# Fitting a nanobody to a patch of charges, leucines and backbone

How does a binder grip a surface that mixes opposite charges with nonpolar groups? This site, on a putative transcriptional regulator from Methanoregula, offers lysines, an aspartate, leucines and exposed backbone, mostly along helices and their adjoining loops. Charges need partners, and polar groups that lose their water need hydrogen bonds in return.

All structures and binding effects here are computed, and none has been measured.

Target: MREEEIFGRMLQEERKAKNISQEKLAKLAGLDRTFISLIENGKRSPTFSTILKICSSLDIAPSELFSIYEKKDPDYRIRKGGKQ

Starting nanobody: QVQLQESGGGLVQPGGSLRLSCAASGRISSILVMGWFRQAPGKGREFVASINFILDRTDYTDSVKGRFTISRDNAKNTMYLQMNNLKPEDTATYYCARVRGWSGPFEVEDAVHWGQGTQVTVSS

Predicted starting complex, target first:
Amino acid sequence: MREEEIFGRMLQEERKAKNISQEKLAKLAGLDRTFISLIENGKRSPTFSTILKICSSLDIAPSELFSIYEKKDPDYRIRKGGKQ
Amino acid sequence: QVQLQESGGGLVQPGGSLRLSCAASGRISSILVMGWFRQAPGKGREFVASINFILDRTDYTDSVKGRFTISRDNAKNTMYLQMNNLKPEDTATYYCARVRGWSGPFEVEDAVHWGQGTQVTVSS
Repeated sequence: MREEEIFGRMLQEERKAKNISQEKLAKLAGLDRTFISLIENGKRSPTFSTILKICSSLDIAPSELFSIYEKKDPDYRIRKGGKQ
Repeated sequence: QVQLQESGGGLVQPGGSLRLSCAASGRISSILVMGWFRQAPGKGREFVASINFILDRTDYTDSVKGRFTISRDNAKNTMYLQMNNLKPEDTATYYCARVRGWSGPFEVEDAVHWGQGTQVTVSS
């Protein structure tokens, strides 16, 4: 799976869970709604700066967002830690 | 959790000045954007000003532009609202808030933590 497709789907799910429209998220983040749509559809890779703006707008720590991403990307492995 | 405490309100004559303070405590590392909102008697709460702590970008509602200045003291986790040339229509309870987002202006629903409020009364 492409990382952009996994991230985009994850972002859409997290945004919808908070009842925030693409338009509202774009306004809060200072981005275009079309840009949010492209990211969510896996057609654009966000910069680190864009990810931070999105995290602030969703009121979620960047560390938590990436924790969710790691659970959804089957090719990603946490290098440290024990069995749960 | 974030705790917010306003101070600096009072009674002032038209044309006068006041400086509001908002002290933040608790999990202050989660604070990226802070703002001031106000509620006049019989009206809803409305956005006044915001500051982005990373960029020092400020945003203001039109009716206060040129008269109010929002600022911060990074060392004390304190935000300020300098209010100059005060008018009777500025009379309200002023609230500081931590706001979700990156750029303003913001709406009441964007605030995630609120202070208790401080009264500002502009009267001759």

Residues are numbered sequentially along each chain, without an antibody numbering scheme. The nanobody initially engages the target through its CDR3 loop. Each round makes one substitution in the working design, the best so far, which stays unchanged unless the variant improves on it.

## Round 1: G101K

Q: G101, in the binder's CDR3, hydrogen-bonds through its backbone to target S56. Does G101K cost us anything in predicted binding?

A: Yes, predicted binding falls sharply, and no reliable pose emerges. With backbone this close to the target, there may be no room for lysine.

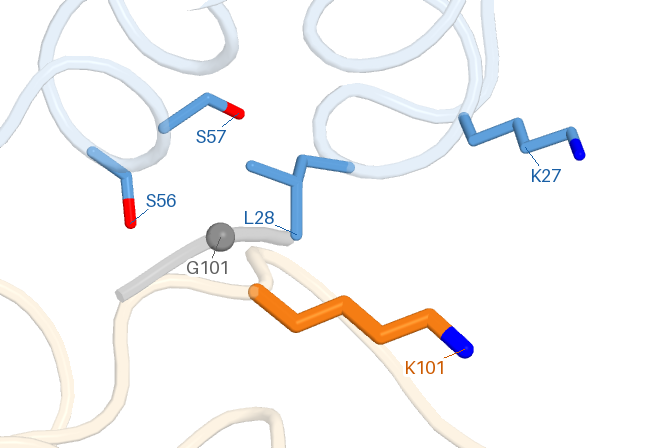
G101K near target K27, L28, S56 and S57, with the old side chain in gray, the new one in orange and target residues in blue. Throughout, dashed lines are the polar contacts of just the one model drawn; the discussion ignores those that don't recur across predictions.

## Round 2: S103F

Q: Binder S103, also in CDR3, shares a backbone hydrogen bond with target L28. Does S103F sacrifice modelled binding strength?

A: Yes, modelled strength drops. F103 keeps the bond and reaches target A29 and G30, while binder R100 gains target S57. However, binder W102 loses target A29, and binder D110 loses target L28. The bulky ring seems to displace its neighbours.

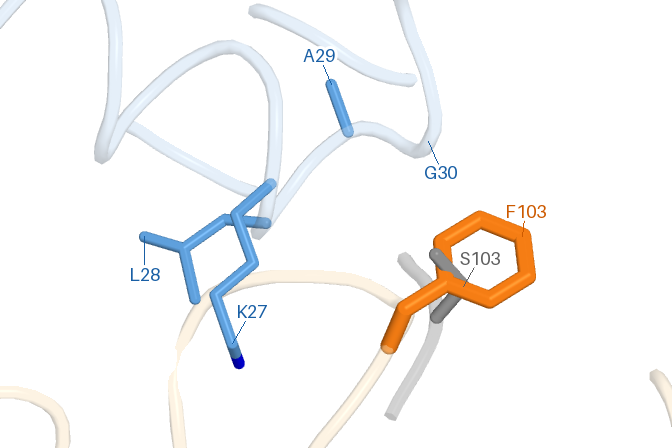
S103F with target K27, L28, A29 and G30.

## Round 3: G101H

Q: Relative to the working design, would G101H, at the binder glycine bonded to target S56, be expected to raise or lower binding?

A: Lower it, most likely, and by a lot. The complex cannot be modelled with confidence. Histidine is shorter than lysine, but its rigid ring probably still crowds the backbone contact.

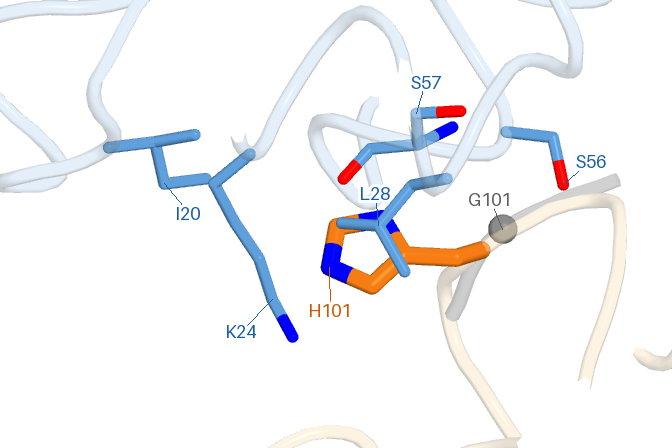
G101H laid onto the earlier design's pose, with target I20, K24, L28, S56 and S57.

## Round 4: R98E

Q: Binder R98, at the base of CDR3, forms a salt bridge with target D59. Could R98E give a tighter predicted hold?

A: No, the predicted hold is far looser, with no dependable pose. Reversing the charge presumably turns attraction to D59 into repulsion.

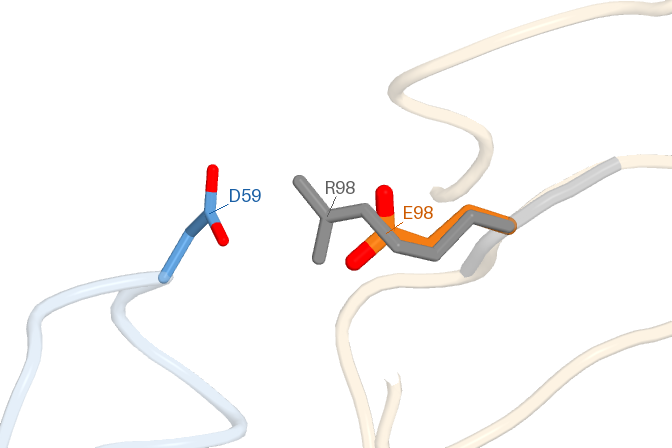
R98E laid onto the earlier design's pose, with target D59.

## Round 5: L32R

Q: Binder L32, in CDR1, only grazes target S56. Is L32R deleterious to computed binding?

A: No, it computes as about neutral, so leucine stays. R32 also just brushes S56, and binder R100 picks up target S57. The new charge apparently finds no partner.

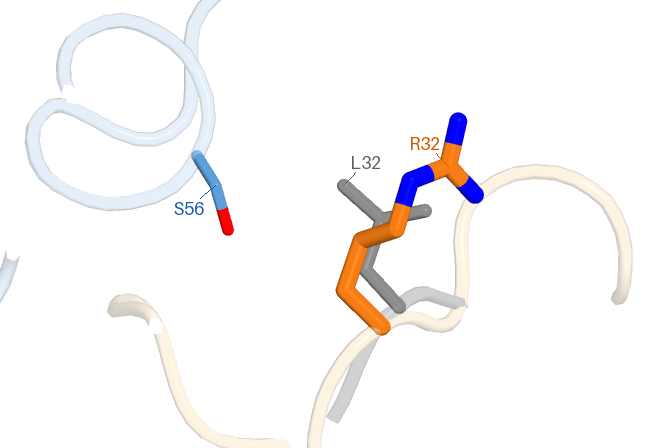
L32R beside target S56.

## Round 6: G101L

Q: G101L puts a nonpolar side chain where the binder's backbone meets target S56. What is the predicted call: keep, cut or indifferent?

A: Cut; predicted binding worsens greatly, and no convincing pose appears. Leucine fares as badly as the polar replacements, which suggests a problem of space or backbone shape.

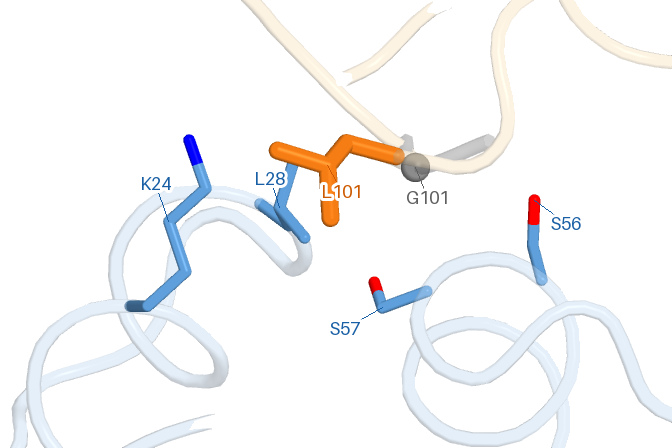
G101L laid onto the earlier design's pose, with target K24, L28, S56 and S57.

## Round 7: L32T

Q: L32T shortens the binder leucine that skims target S56. Does it cost us anything in predicted binding?

A: No, it gains predicted binding and joins the working design. T32 settles against S56, perhaps because a compact, partly polar side chain fits this serine better than leucine or arginine does. Binder R100 also gains target S57, but that happened with L32R without benefit.

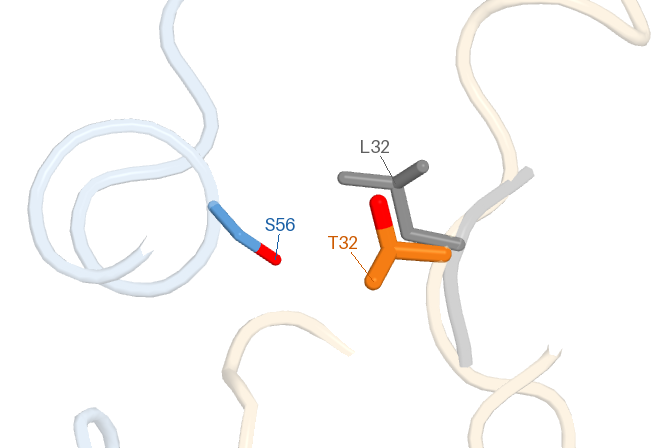
L32T beside target S56.

## Round 8: R98H

Q: R98H replaces the binder arginine paired with target D59. Does it sacrifice modelled strength?

A: Yes, a great deal of modelled strength is sacrificed. H98 hardly reaches D59, and the salt bridge is gone. Histidine is shorter and mostly uncharged at neutral pH, so avoiding repulsion seems insufficient: D59 appears to need a long, positive partner.

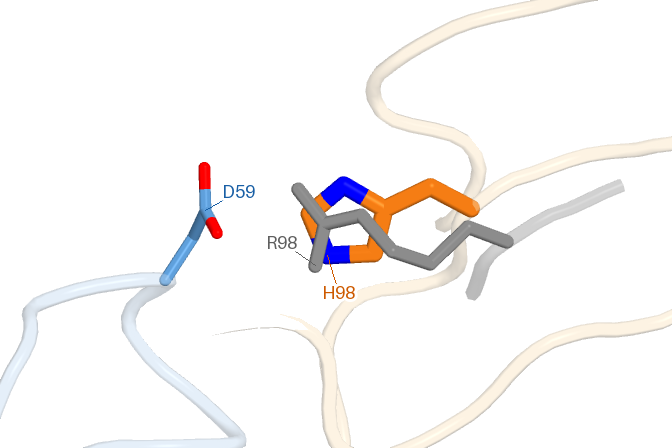
R98H with target D59.

## Round 9: E107D

Q: Binder E107, in CDR3, forms salt bridges with target K24 and K27. Would E107D be expected to raise or lower binding?

A: Neither; it would likely leave binding about unchanged, and glutamate stays. D107 pairs with the same lysines, though binder R100 loses target D59. The flexible lysines can probably adjust to a shorter acid.

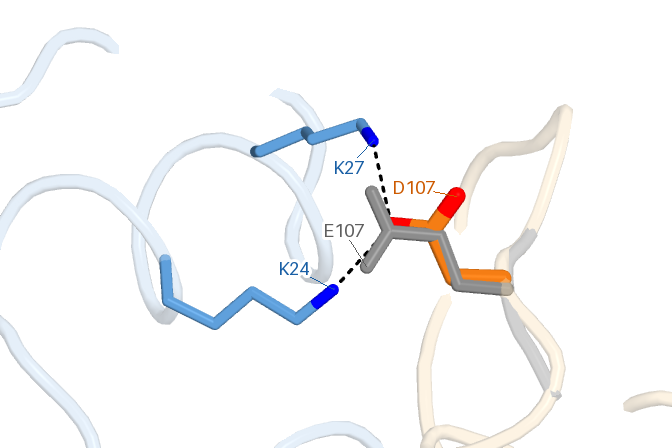
E107D with target K24 and K27.

## Round 10: W102E

Q: Binder W102, in CDR3, rests on target A29 and K53, and its backbone bonds to that of target L28. Could W102E tighten the modelled hold?

A: No, the modelled hold is much looser. E102 keeps the backbone bond and touches K53 without a salt bridge, but leaves A29. Binder R100 and P105 gain hydrogen bonds to target L58 and K27, respectively, while binder E107 loses its bridge to K27 and binder D110 loses L28. A small acid probably cannot replace tryptophan's broad surface.

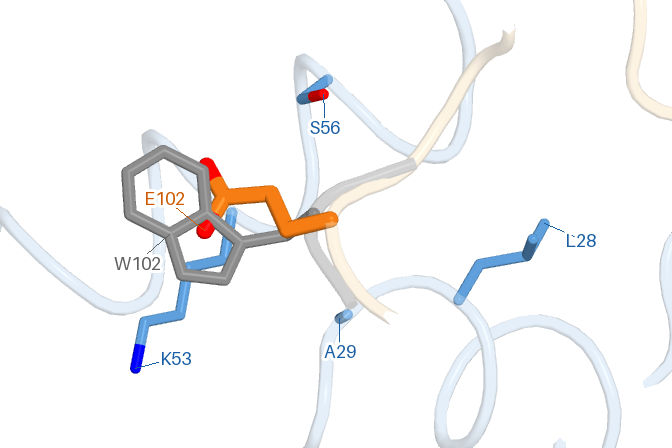
W102E with target L28, A29, K53 and S56.

## Round 11: G101S

Q: G101S adds only a small side chain to the binder glycine bonded to target S56. Is it deleterious to predicted binding?

A: Yes, severely so in the prediction, which gives no trustworthy pose. Since even serine fails, the position may leave no space at all, or require backbone angles that only glycine adopts easily.

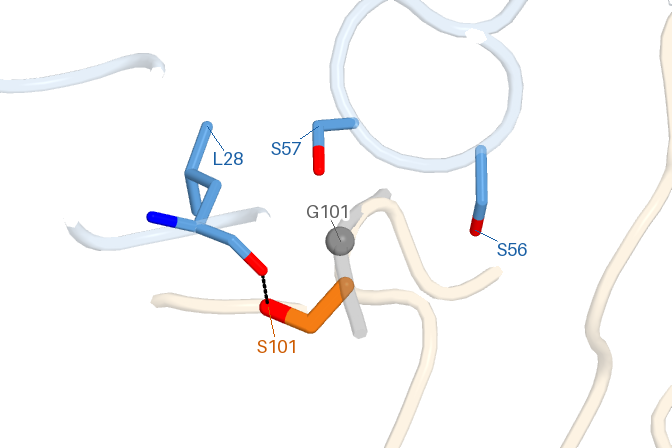
G101S with target L28, S56 and S57.

## Round 12: D110E

Q: Binder D110, in CDR3, bridges to target K24 and lies against target L28. On the prediction, is D110E a keep, a cut or indifferent?

A: Cut; predicted binding is far worse, although E110 retains these contacts. Binder W102 gains target L52, but binder R100 loses target L28, S57 and D59 and ends up near the like charge of K24. The extra methylene seems to upset the placement of R100.

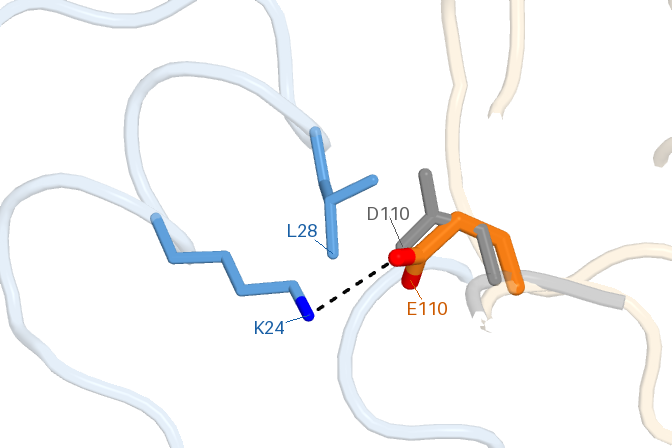
D110E with target K24 and L28.

## Round 13: R100F

Q: Binder R100, in CDR3, now lies across target L28, S57 and D59. Does R100F cost us anything in computed binding?

A: Yes, the computed loss is large, and the pose is uncertain. Arginine can lay its hydrocarbon stem on leucine while offering a charged tip to polar neighbours. Phenylalanine supplies only the nonpolar part, a likely reason for the loss.

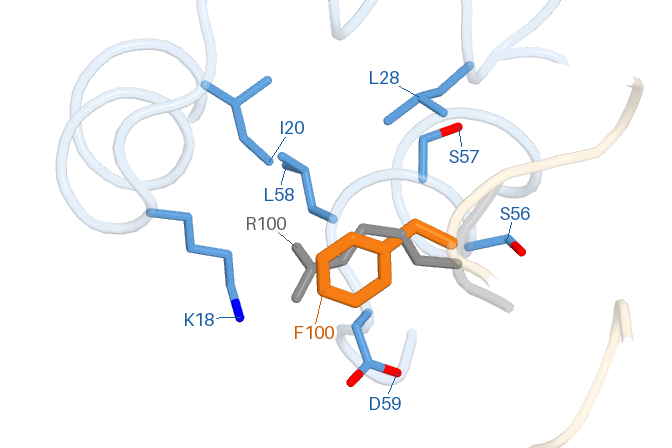
R100F with target K18, I20, L28, S56, S57, L58 and D59.

## Round 14: R100W

Q: R100W puts a larger ring, with a hydrogen-bond donor, in place of the binder arginine spanning target L28, S57 and D59. Does it sacrifice predicted strength?

A: Yes, predicted strength falls steeply, again without a credible pose. Neither aromatic seems able to stand in for arginine's flexibility and charge.

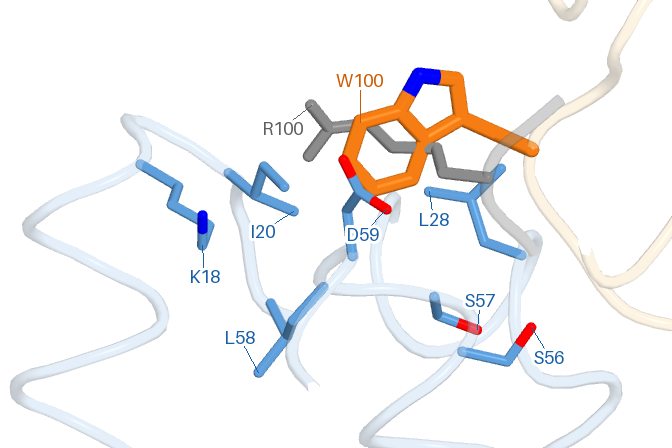
R100W with target K18, I20, L28, S56, S57, L58 and D59.

## Round 15: D110G

Q: D110G removes the binder side chain that meets target K24 and L28. Would it be expected to raise or lower binding?

A: Lower it substantially, most likely; no firm pose is found. Glycine cannot form the salt bridge and may loosen the loop. Together with D110E, this suggests that both charge and length matter here.

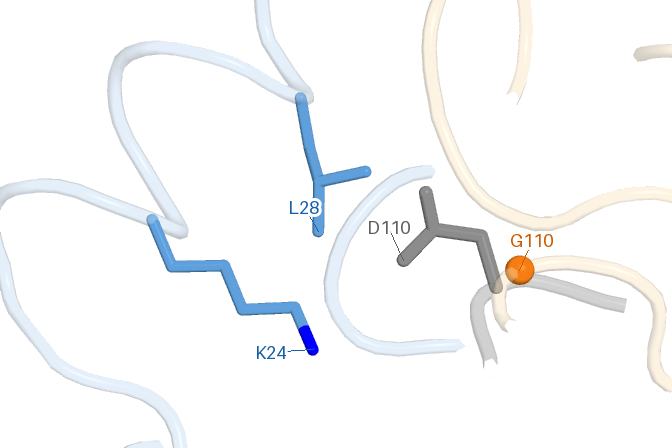
D110G with target K24 and L28.

## Round 16: L55E

Q: Binder L55, in CDR2, has no consistent contact with the target. Could L55E give a tighter predicted hold?

A: Yes, the predicted hold is tighter, and E55 joins T32 in the working design. It comes into light contact with target K53. No salt bridge appears, so longer-range attraction to the lysine is a plausible but unconfirmed explanation.

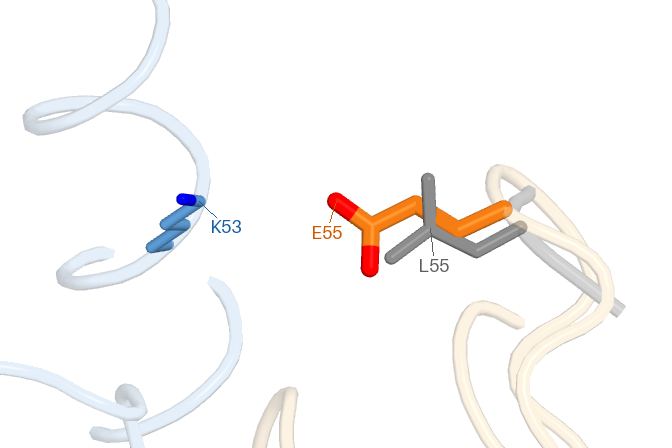
L55E near target K53.

## Round 17: W102L

Q: W102L puts a smaller nonpolar residue in place of the binder tryptophan that meets target L28, A29 and K53. Is it deleterious to modelled binding?

A: Yes, modelled binding suffers badly. L102 keeps these contacts and adds target S56, yet the loop shifts as it did with W102E. Binder R100 and P105 bond to target L58 and K27, while binder E107 loses its K27 bridge and binder D110 loses L28. Tryptophan's size and shape may hold the whole loop in position.

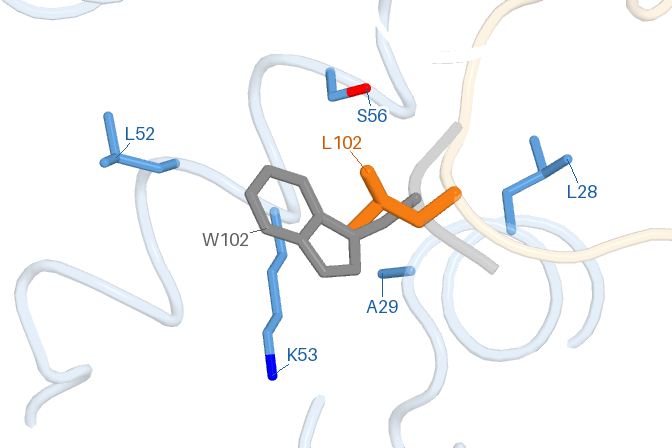
W102L with target L28, A29, L52, K53 and S56.

## Round 18: S103V

Q: S103V places a branched, nonpolar residue where the binder's backbone bonds to target L28. What does the prediction say: keep, cut or indifferent?

A: Keep; predicted binding improves. V103 preserves the bond and rests on target G30, while binder W102 gains target S56. Valine seems large enough to reach G30 without the crowding suggested for phenylalanine.

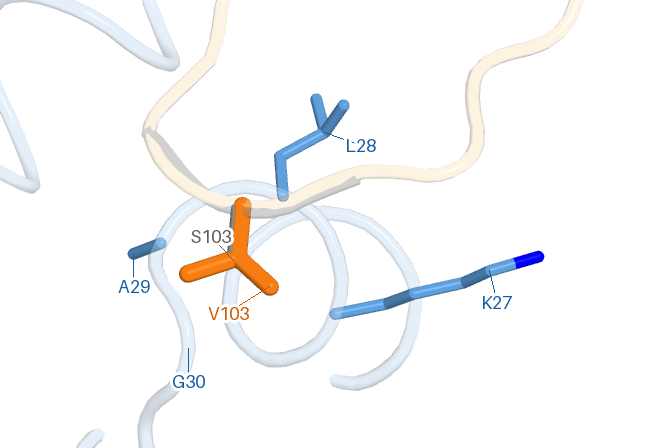
S103V with target K27, L28, A29 and G30.

## The resulting design

The best design carries L32T/L55E/S103V. It is predicted to bind far better than the starting nanobody, and its interface is modelled with confidence.

Final nanobody: QVQLQESGGGLVQPGGSLRLSCAASGRISSITVMGWFRQAPGKGREFVASINFIEDRTDYTDSVKGRFTISRDNAKNTMYLQMNNLKPEDTATYYCARVRGWVGPFEVEDAVHWGQGTQVTVSS

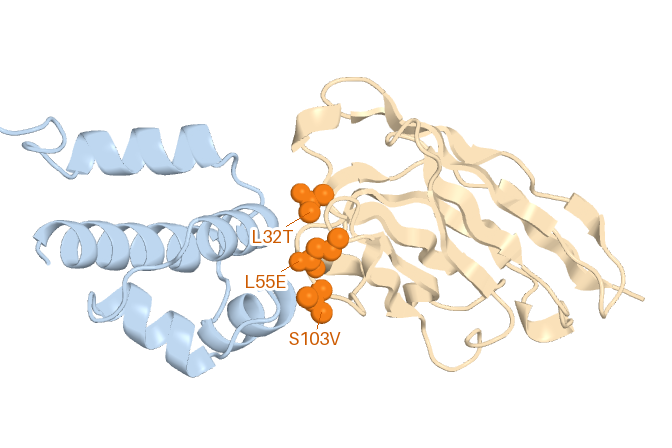
The whole final complex, with the target in pale blue, the binder in pale orange and the side chains that differ from the start as orange spheres.

## What this target wants

The predictions favor a CDR3 whose backbone bonds directly to target S56 and L28. They call for glycine at binder position 101, followed by a tryptophan that covers target A29, L52, K53 and S56. Around this core they favor binder R98 paired with target D59, binder R100 across target L28, S57 and D59, and the short acid of binder D110 at target K24. Binder F106 and V112 also touch target L28 and D59, respectively, but were never varied. Binder position 107 tolerates either acid, and its salt bridges are not among the final model's contacts.

The predicted gains lie at the edges: a compact threonine at binder position 32 against target S56, an acid at 55 near target K53, and a modest nonpolar side chain at 103 over target G30.

On the binder, the predictions argue against any side chain at 101, loss of positive charge at 98, aromatics at 100, smaller residues at 102, a bulky ring at 103, and lengthening or removing the acid at 110. Even a substitution that keeps its own contacts can lower predicted binding, apparently by disturbing those of its neighbours.